The target is a MarR family transcriptional regulator from Cyanobacteriota, and the sequence shown may be one domain of it. The binding site is mostly helical, with contributions from loops and a strand, and it mixes hydrophobic, polar and positively charged side chains.

Target sequence: MSTDQLFVNAPNPEDFAGFLIWQLSNKWEKYVNQQLKEFNTSQGECFHLISILQLSARLREVTQVDIARVTGGSMMNTSKILKSLEKKQWVTRKTASDPRAKKVEITEAGIAIAKDTAMVLGKANEAFFGENHTKELIAVLQEINQNHS

The starting design is a 64-residue minibinder: MIKIELTKGDTAESVEEKLKKLMKQGLLDDDLAFYIFWIFEEYEEDENATDEQLKEEVEKQLNQ

The predicted pose of the binder on its target:
């Protein structure tokens, strides 16, 4: 069997959605983090701060589990990011009302960074996706994301 | 009665896998899993903490 026949009916990488997502995710992360460099932060940290703010408007106490559920992050990644935010004094972590849970609260400094970086994230999103930042694209991504919750 | 073997030699990935196994079995909820993960991280960072102390603290939390 020739190498040509080993790849009969194999998709081109650029036609495979999984490859495109992987490739674009790498490019997007590099692009947006370069935009966030002056704030000494990353997209991951900013989305965690935004998630904490949104959760705080709905919940009396925000726990690490609540944050992981909305971000889709692992225990390890969530803990790593929250430790970094705590070292920067953008959040605090304390024992919650349930003594076997940790509550997370955003500080005034964290709110200020979240506001400044939200503007940067919005501009980066417009610049990176350009004419492809359509309502249709967003709806498809949201549907796929919900199917895999 | 629930037991999990955690030592300071475990990686964060290894600990998460062990906790997720218990969660899938219905033996551990999300909040307690995160709390035990946090205990592991504190004991790992404490040079004076021993594997025996980590084991005792984790067993205490799981059985109370």
């Amino acid at each position: 069997m020739s190498t040509d026949q080993l790849f009969v009916n194999a998709p081109n990488p650029e036609d495979f959605a999984g490859f495109l997502i992987w490739q674009l995710s790498n490019k997007w992360e590099k692009y947006v983090n370069q935009q966030l460099k002056e704030f000494n932060t990353s997209q991951g940290e900013c989305f965690h701060l935004i998630s904490i703010l949104q959760l705080s408007a709905r919940l009396r106490e925000v726990t690490q589990v609540d944050i992981a559920r909305v971000t889709g992050g692992s225990m390890m990644n969530t803990s790593k990011i929250l430790k970094s935010l705590e070292k920067k004094q953008w959040v605090t972590r304390k024992t919650a009302s349930d003594p076997r849970a940790k509550k997370v609260e955003i500080t005034e400094a964290g709110i200020a960074i979240a506001k400044d970086t939200a503007m940067v994230l919005g501009k980066a999103n417009e610049a990176f996706f350009g004419e492809n930042h359509t309502k249709e694209l967003i709806a498809v991504l949201q549907e796929i994301n919900q199917n895999h919750s | 009665m629930i037991k999990i073997e955690l030592t300071k030699g475990d990686t964060a990935e290894s600990v998460e896998e062990k906790l997720k196994k218990l969660m899938k079995q219905g033996l551990l909820d999300d909040d307690l899993a995160f709390y035990i993960f946090w205990i592991f991280e504190e004991y790992e960072e404490d040079e004076n903490a021993t594997d025996e102390q980590l084991k005792e603290e984790v067993e205490k939390q799981l059985n109370q």

On the target, the site includes Gln64, Val65, Ala68, Arg69, Met75, Met76, Thr78, Ser79 and Lys83 in helices, Ser74 and Arg100 in loops, and Lys102 in a strand. The binder meets it with its first two helices. All structures and binding effects described here are predicted by computation, and none is measured in a laboratory. Each variant makes one replacement in the incumbent, the best design so far, and is compared with it.

What does F34V, in the binder's second helix, do to binding?

Prediction: The replacement is predicted to be deleterious. Phe34 rests against the target's Gln64, Val65, Ala68, Met75 and Thr78, whereas with valine the model finds no reliable binding arrangement. A short, branched side chain probably cannot span this largely nonpolar patch. The starting design remains the incumbent.

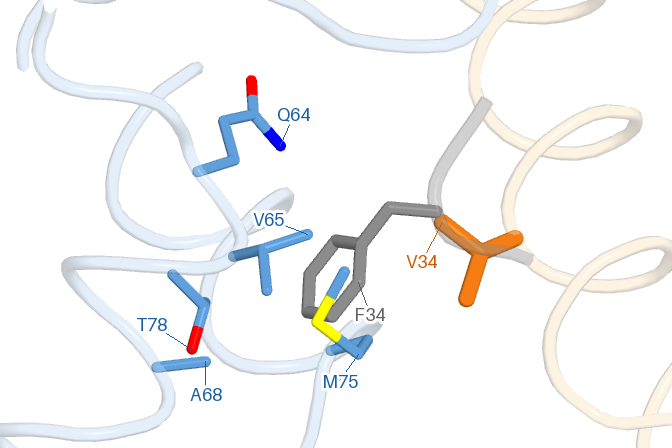
F34V beside the target's Gln64, Val65, Ala68, Met75 and Thr78, with the old side chain gray, the new one orange and target residues blue. Only one of the repeated predictions is pictured each time, with dashes for its possible hydrogen bonds; the discussion ignores those that don't recur across predictions.

How does L32Y, in the same helix, compare?

Prediction: It is predicted to be neutral. Leu32 only grazes the target's Arg100, while tyrosine lies more fully against it. The binder's Asp31 also gains a hydrogen bond to the target's Thr63 and contact with Val65. These additions bring no clear advantage, so leucine stays.

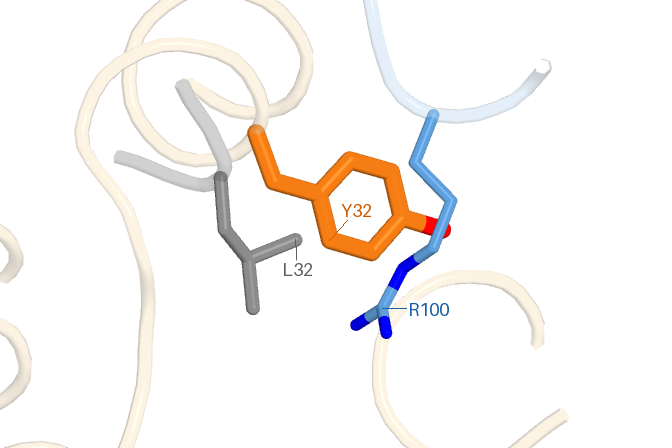
L32Y with the target's Arg100.

What happens with E45D, farther along the second helix?

Prediction: The calculation shows no real preference. Glutamate and the shorter aspartate both form a salt bridge with the target's Lys83, whose flexible side chain can presumably accommodate either length. Glu45 is retained.

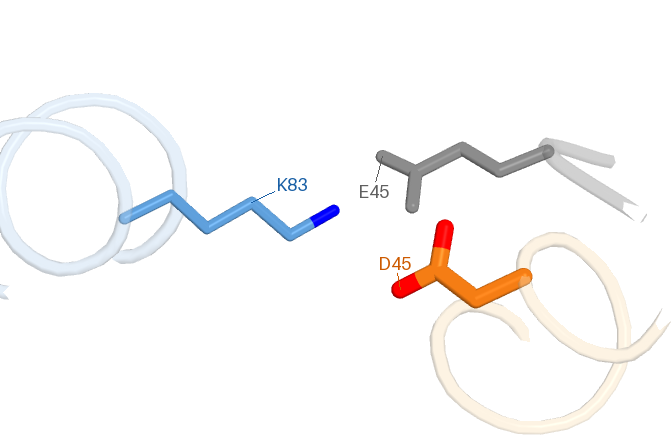
E45D with the target's Lys83.

What is the effect of E16Y in the first helix?

Prediction: The predicted effect is negative. Glu16 lies against the target's Met75 and hydrogen-bonds to the backbone of Met75 and Met76. The tyrosine variant cannot be placed on the target with confidence. A bulky ring may be a poor match for exposed backbone groups that suit a carboxylate, and the incumbent stands.

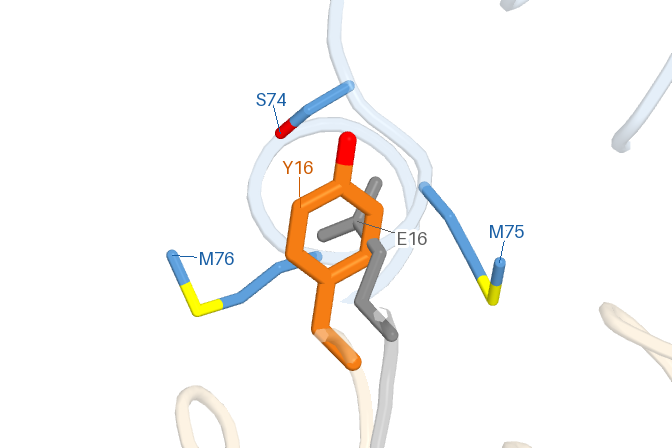
E16Y near the target's Ser74, Met75 and Met76.

How does the binder fare with E41H in the second helix?

Prediction: It is less likely to bind, by the model. Glu41 hydrogen-bonds to the target's Ser79 and lies against Lys83, forming a salt bridge with it. Histidine yields no dependable model of the complex, plausibly because it lacks both the negative charge and the flexible reach of glutamate. Glu41 stays.

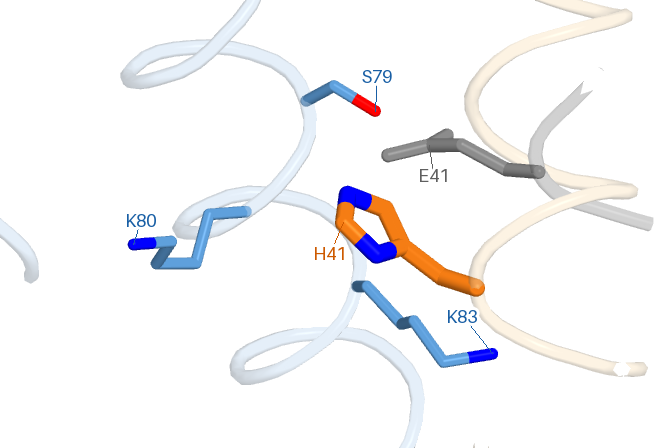
E41H near the target's Ser79, Lys80 and Lys83.

What does F34W do at the position facing the target's Val65 and Met75?

Prediction: This replacement is predicted to improve binding. Tryptophan touches the same target residues as phenylalanine: Gln64, Val65, Ala68, Met75 and Thr78. The binder's Glu16 also gains contact with the target's Ser74. The larger ring may cover the patch more fully, which would fit the result with valine. This variant becomes the incumbent.

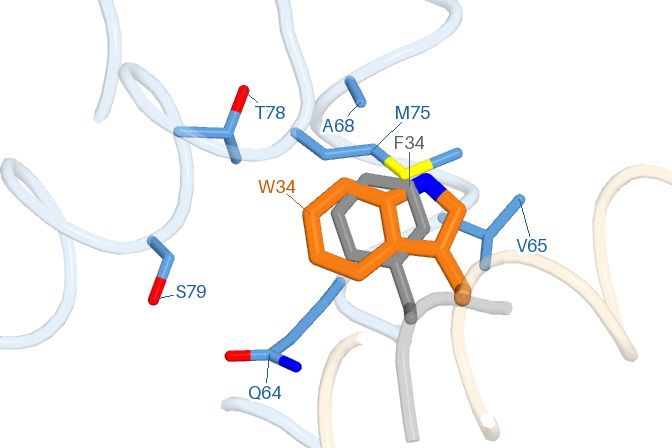
F34W amid the target's Gln64, Val65, Ala68, Met75, Thr78 and Ser79.

What follows from D31K, a charge reversal early in the second helix?

Prediction: The predicted effect is strongly positive. In the incumbent, Asp31 forms a salt bridge with the target's Arg69, while lysine only brushes Val65 and Arg69. Elsewhere, the binder's Ala33 gains contact with the target's Met75, Trp34 with Ser79, and Trp38 with Arg100.

The local contacts do not explain why giving up a salt bridge should help so much. The new contacts elsewhere suggest that the helix may settle into a better position. Lys31 is carried forward alongside Trp34.

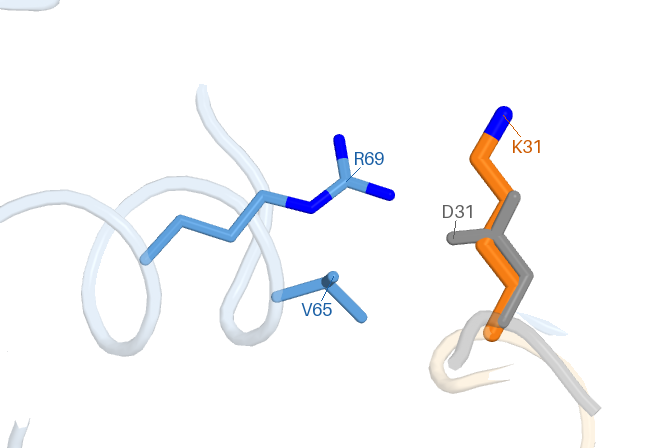
D31K with the target's Val65 and Arg69.

Does E59D, in the third helix, make a difference?

Prediction: The calculation rates it as neutral. Neither glutamate nor aspartate makes a lasting contact with the target, and the charge is conserved. The contact between the binder's Trp34 and the target's Ser79 disappears without apparent cost. The incumbent keeps Glu59.

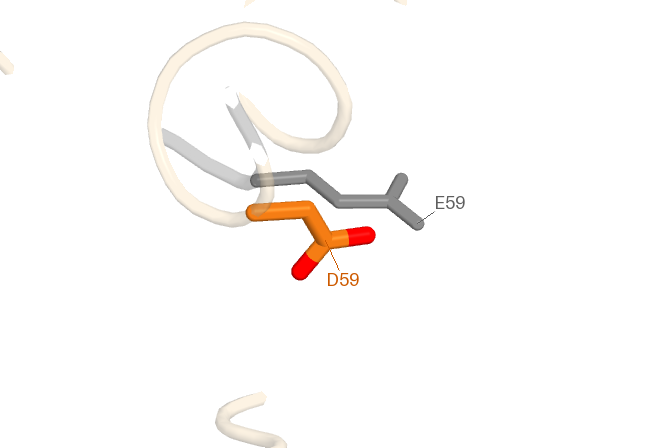
E59D, with no target residue close enough to be drawn.

What about E16D in the first helix?

Prediction: Predicted binding is essentially unchanged. Glu16 touches the target's Ser74 and Met75 and hydrogen-bonds to the backbone of Met75 and Met76. Aspartate touches both methionines without those bonds, and the binder's Phe37 gains contact with the target's Ser79. The particular hydrogen bonds therefore seem dispensable, at least when the side chain remains compact and acidic. Glu16 is kept.

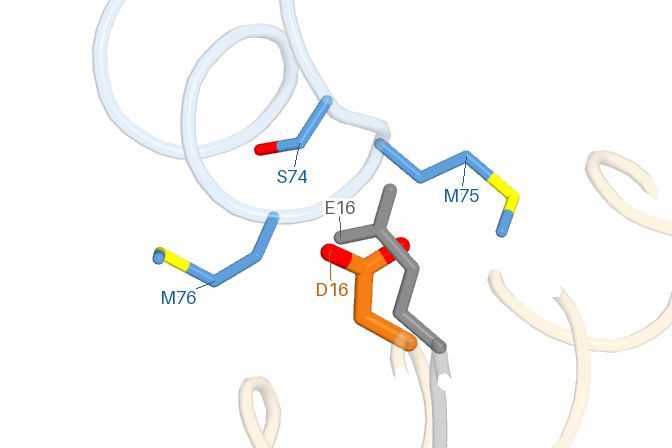
E16D beside the target's Ser74, Met75 and Met76.

How does W38D, in the middle of the second helix, turn out?

Prediction: It is predicted to be beneficial. Trp38 leans against the target's Arg100, Ala101 and Lys102. Aspartate keeps contact with Lys102 and makes a hydrogen bond to Gln64. In addition, the binder's Phe37 reaches the target's Ser79, and its Glu42 forms a salt bridge with Lys102. A small polar group probably suits these polar surroundings better than a large ring does. Asp38 joins Lys31 and Trp34 in the new incumbent.

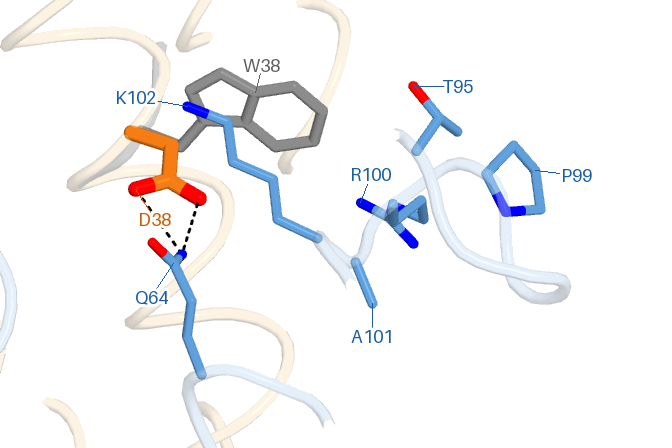
W38D among the target's Gln64, Thr95, Pro99, Arg100, Ala101 and Lys102.

What does the model make of E13Q in the first helix?

Prediction: The variant is about as likely to bind as the incumbent. Glutamate and glutamine both just skim the target's Met76, so the charge appears to matter little at this edge of the interface. Glu13 remains.

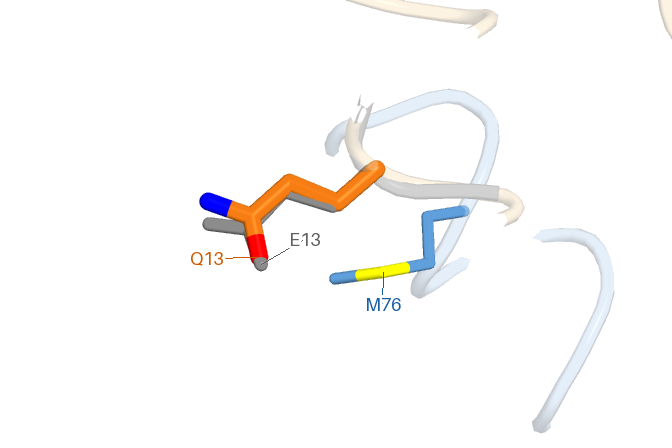
E13Q with the target's Met76.

What is the result of E45S in the second helix?

Prediction: The predicted effect is negligible. Glu45 forms a salt bridge with the target's Lys83, whereas serine has no persistent target contact. The bridge from the binder's Glu42 to the target's Lys102 is lost too. Neither pairing seems essential, perhaps because exposed charges interact nearly as well with water. The incumbent is unchanged.

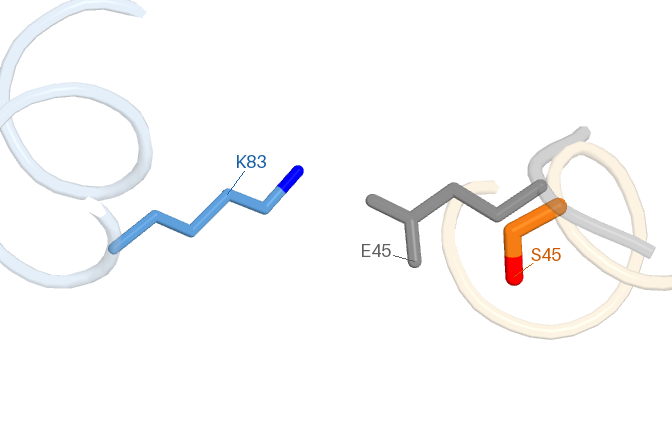
E45S with the target's Lys83.

How does D38N, which swaps an acid for its amide, compare?

Prediction: It is neither favored nor disfavored by the calculation. Like aspartate, asparagine hydrogen-bonds to the target's Gln64 and touches Lys102, although the backbone of the binder's Gln61 loses a hydrogen bond to the target's Arg100. This suggests that small size and hydrogen bonding matter more than charge at position 38. Asp38 stays.

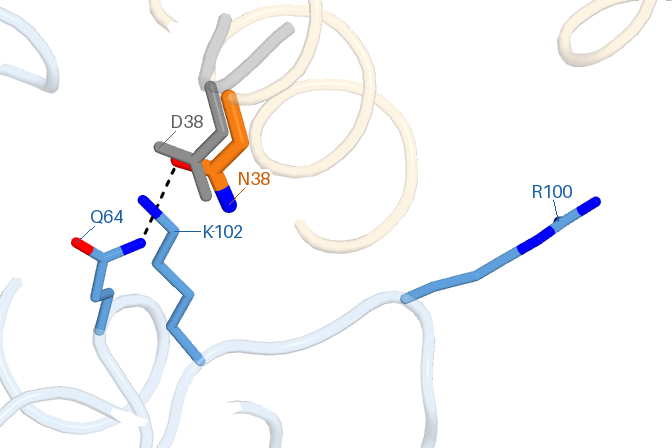
D38N near the target's Gln64, Arg100 and Lys102.

What happens when W34F restores the starting residue?

Prediction: The replacement is predicted to be neutral. Phenylalanine keeps tryptophan's contacts with the target's Gln64, Val65, Met75 and Thr78, but not those with Ala68 and Ser79. Tryptophan's earlier advantage thus seems to depend on context: with Lys31 and Asp38 present, either ring serves. The incumbent retains Trp34.

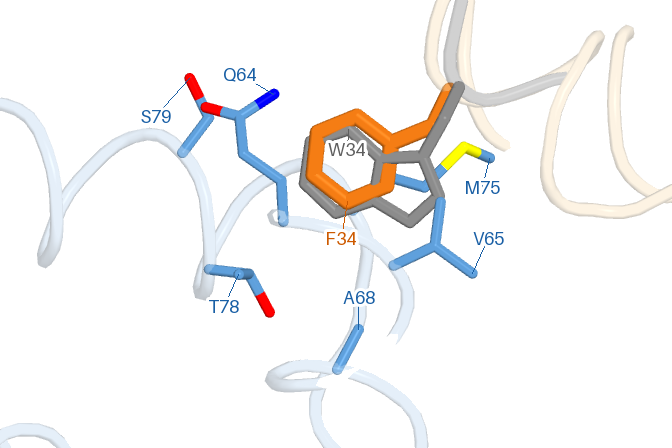
W34F amid the target's Gln64, Val65, Ala68, Met75, Thr78 and Ser79.

What does E16L do beside the target's methionines?

Prediction: It is predicted to impair binding severely. Glu16 touches the target's Ser74 and Met75 and bonds to the backbone of Met75 and Met76, but with leucine no credible bound arrangement emerges. Taken with the tyrosine and aspartate results, this suggests that the spot needs a compact polar group, probably an acid, despite the hydrophobic side chains nearby. Glu16 is retained.

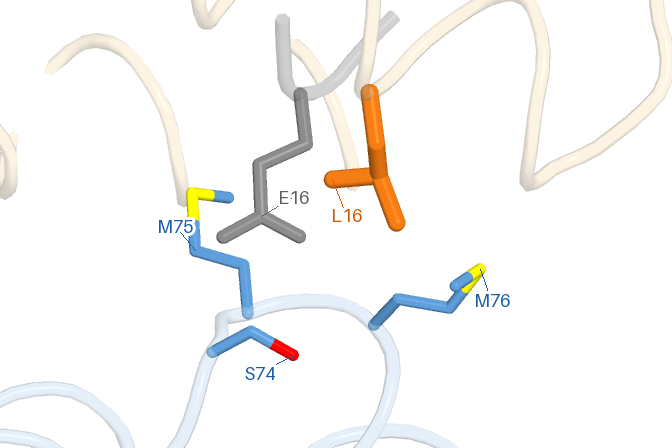
E16L beside the target's Ser74, Met75 and Met76.

How does D30Q, early in the second helix, affect binding?

Prediction: The calculation disfavors it. Asp30 forms a salt bridge with the target's Arg69. Glutamine hydrogen-bonds to that arginine and touches both it and Val65, but the binder's Lys31 loses contact with Val65, and its Ala33 with Met75. A neutral hydrogen bond may be a poor substitute for the charge pair, or the longer side chain may shift the helix. Asp30 stays.

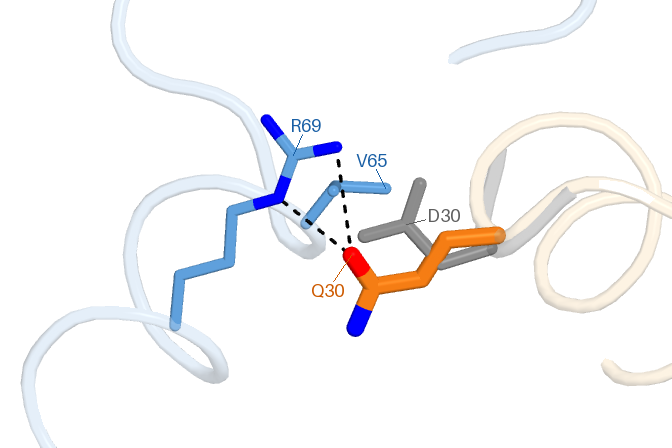
D30Q with the target's Val65 and Arg69.

The best design overall carries D31K, F34W and W38D. It is predicted to bind far better than the starting design, and its interface is modelled with confidence.

Final sequence: MIKIELTKGDTAESVEEKLKKLMKQGLLDDKLAWYIFDIFEEYEEDENATDEQLKEEVEKQLNQ

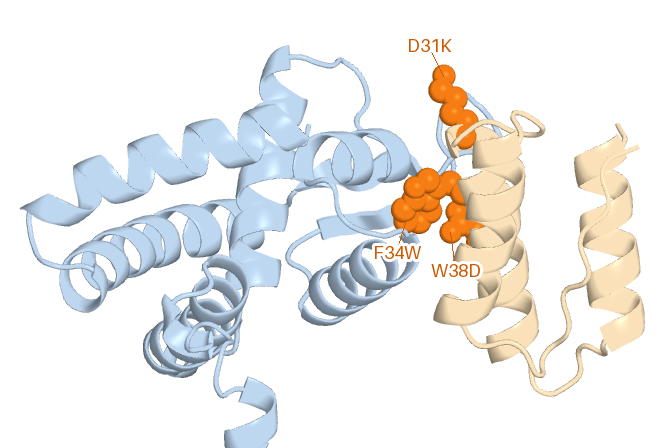
The whole final complex, with the target pale blue, the binder pale orange and the side chains that differ from the start shown as orange spheres.

For this target, the predictions favor an aromatic ring at binder position 34, covering the patch around the target's Val65 and Met75. The binder's Ala12, Leu19, Ala33 and Phe37 add nonpolar contacts with the target's methionines, though none is tested by replacement. Around this center, the model prefers acids: glutamate or aspartate at position 16 by the target's Met75 and Met76, Asp30 opposite Arg69, and Glu41 opposite Ser79 and Lys83. Position 38 does best with a small polar residue that can bond to the target's Gln64, and position 31 strongly favors lysine over aspartate, for reasons that remain uncertain. Positions 13, 32, 45 and 59 tolerate the replacements tried.

The predictions argue against a small side chain such as valine at 34, tyrosine or leucine at 16, tryptophan at 38, and giving up the acid for glutamine at 30 or histidine at 41.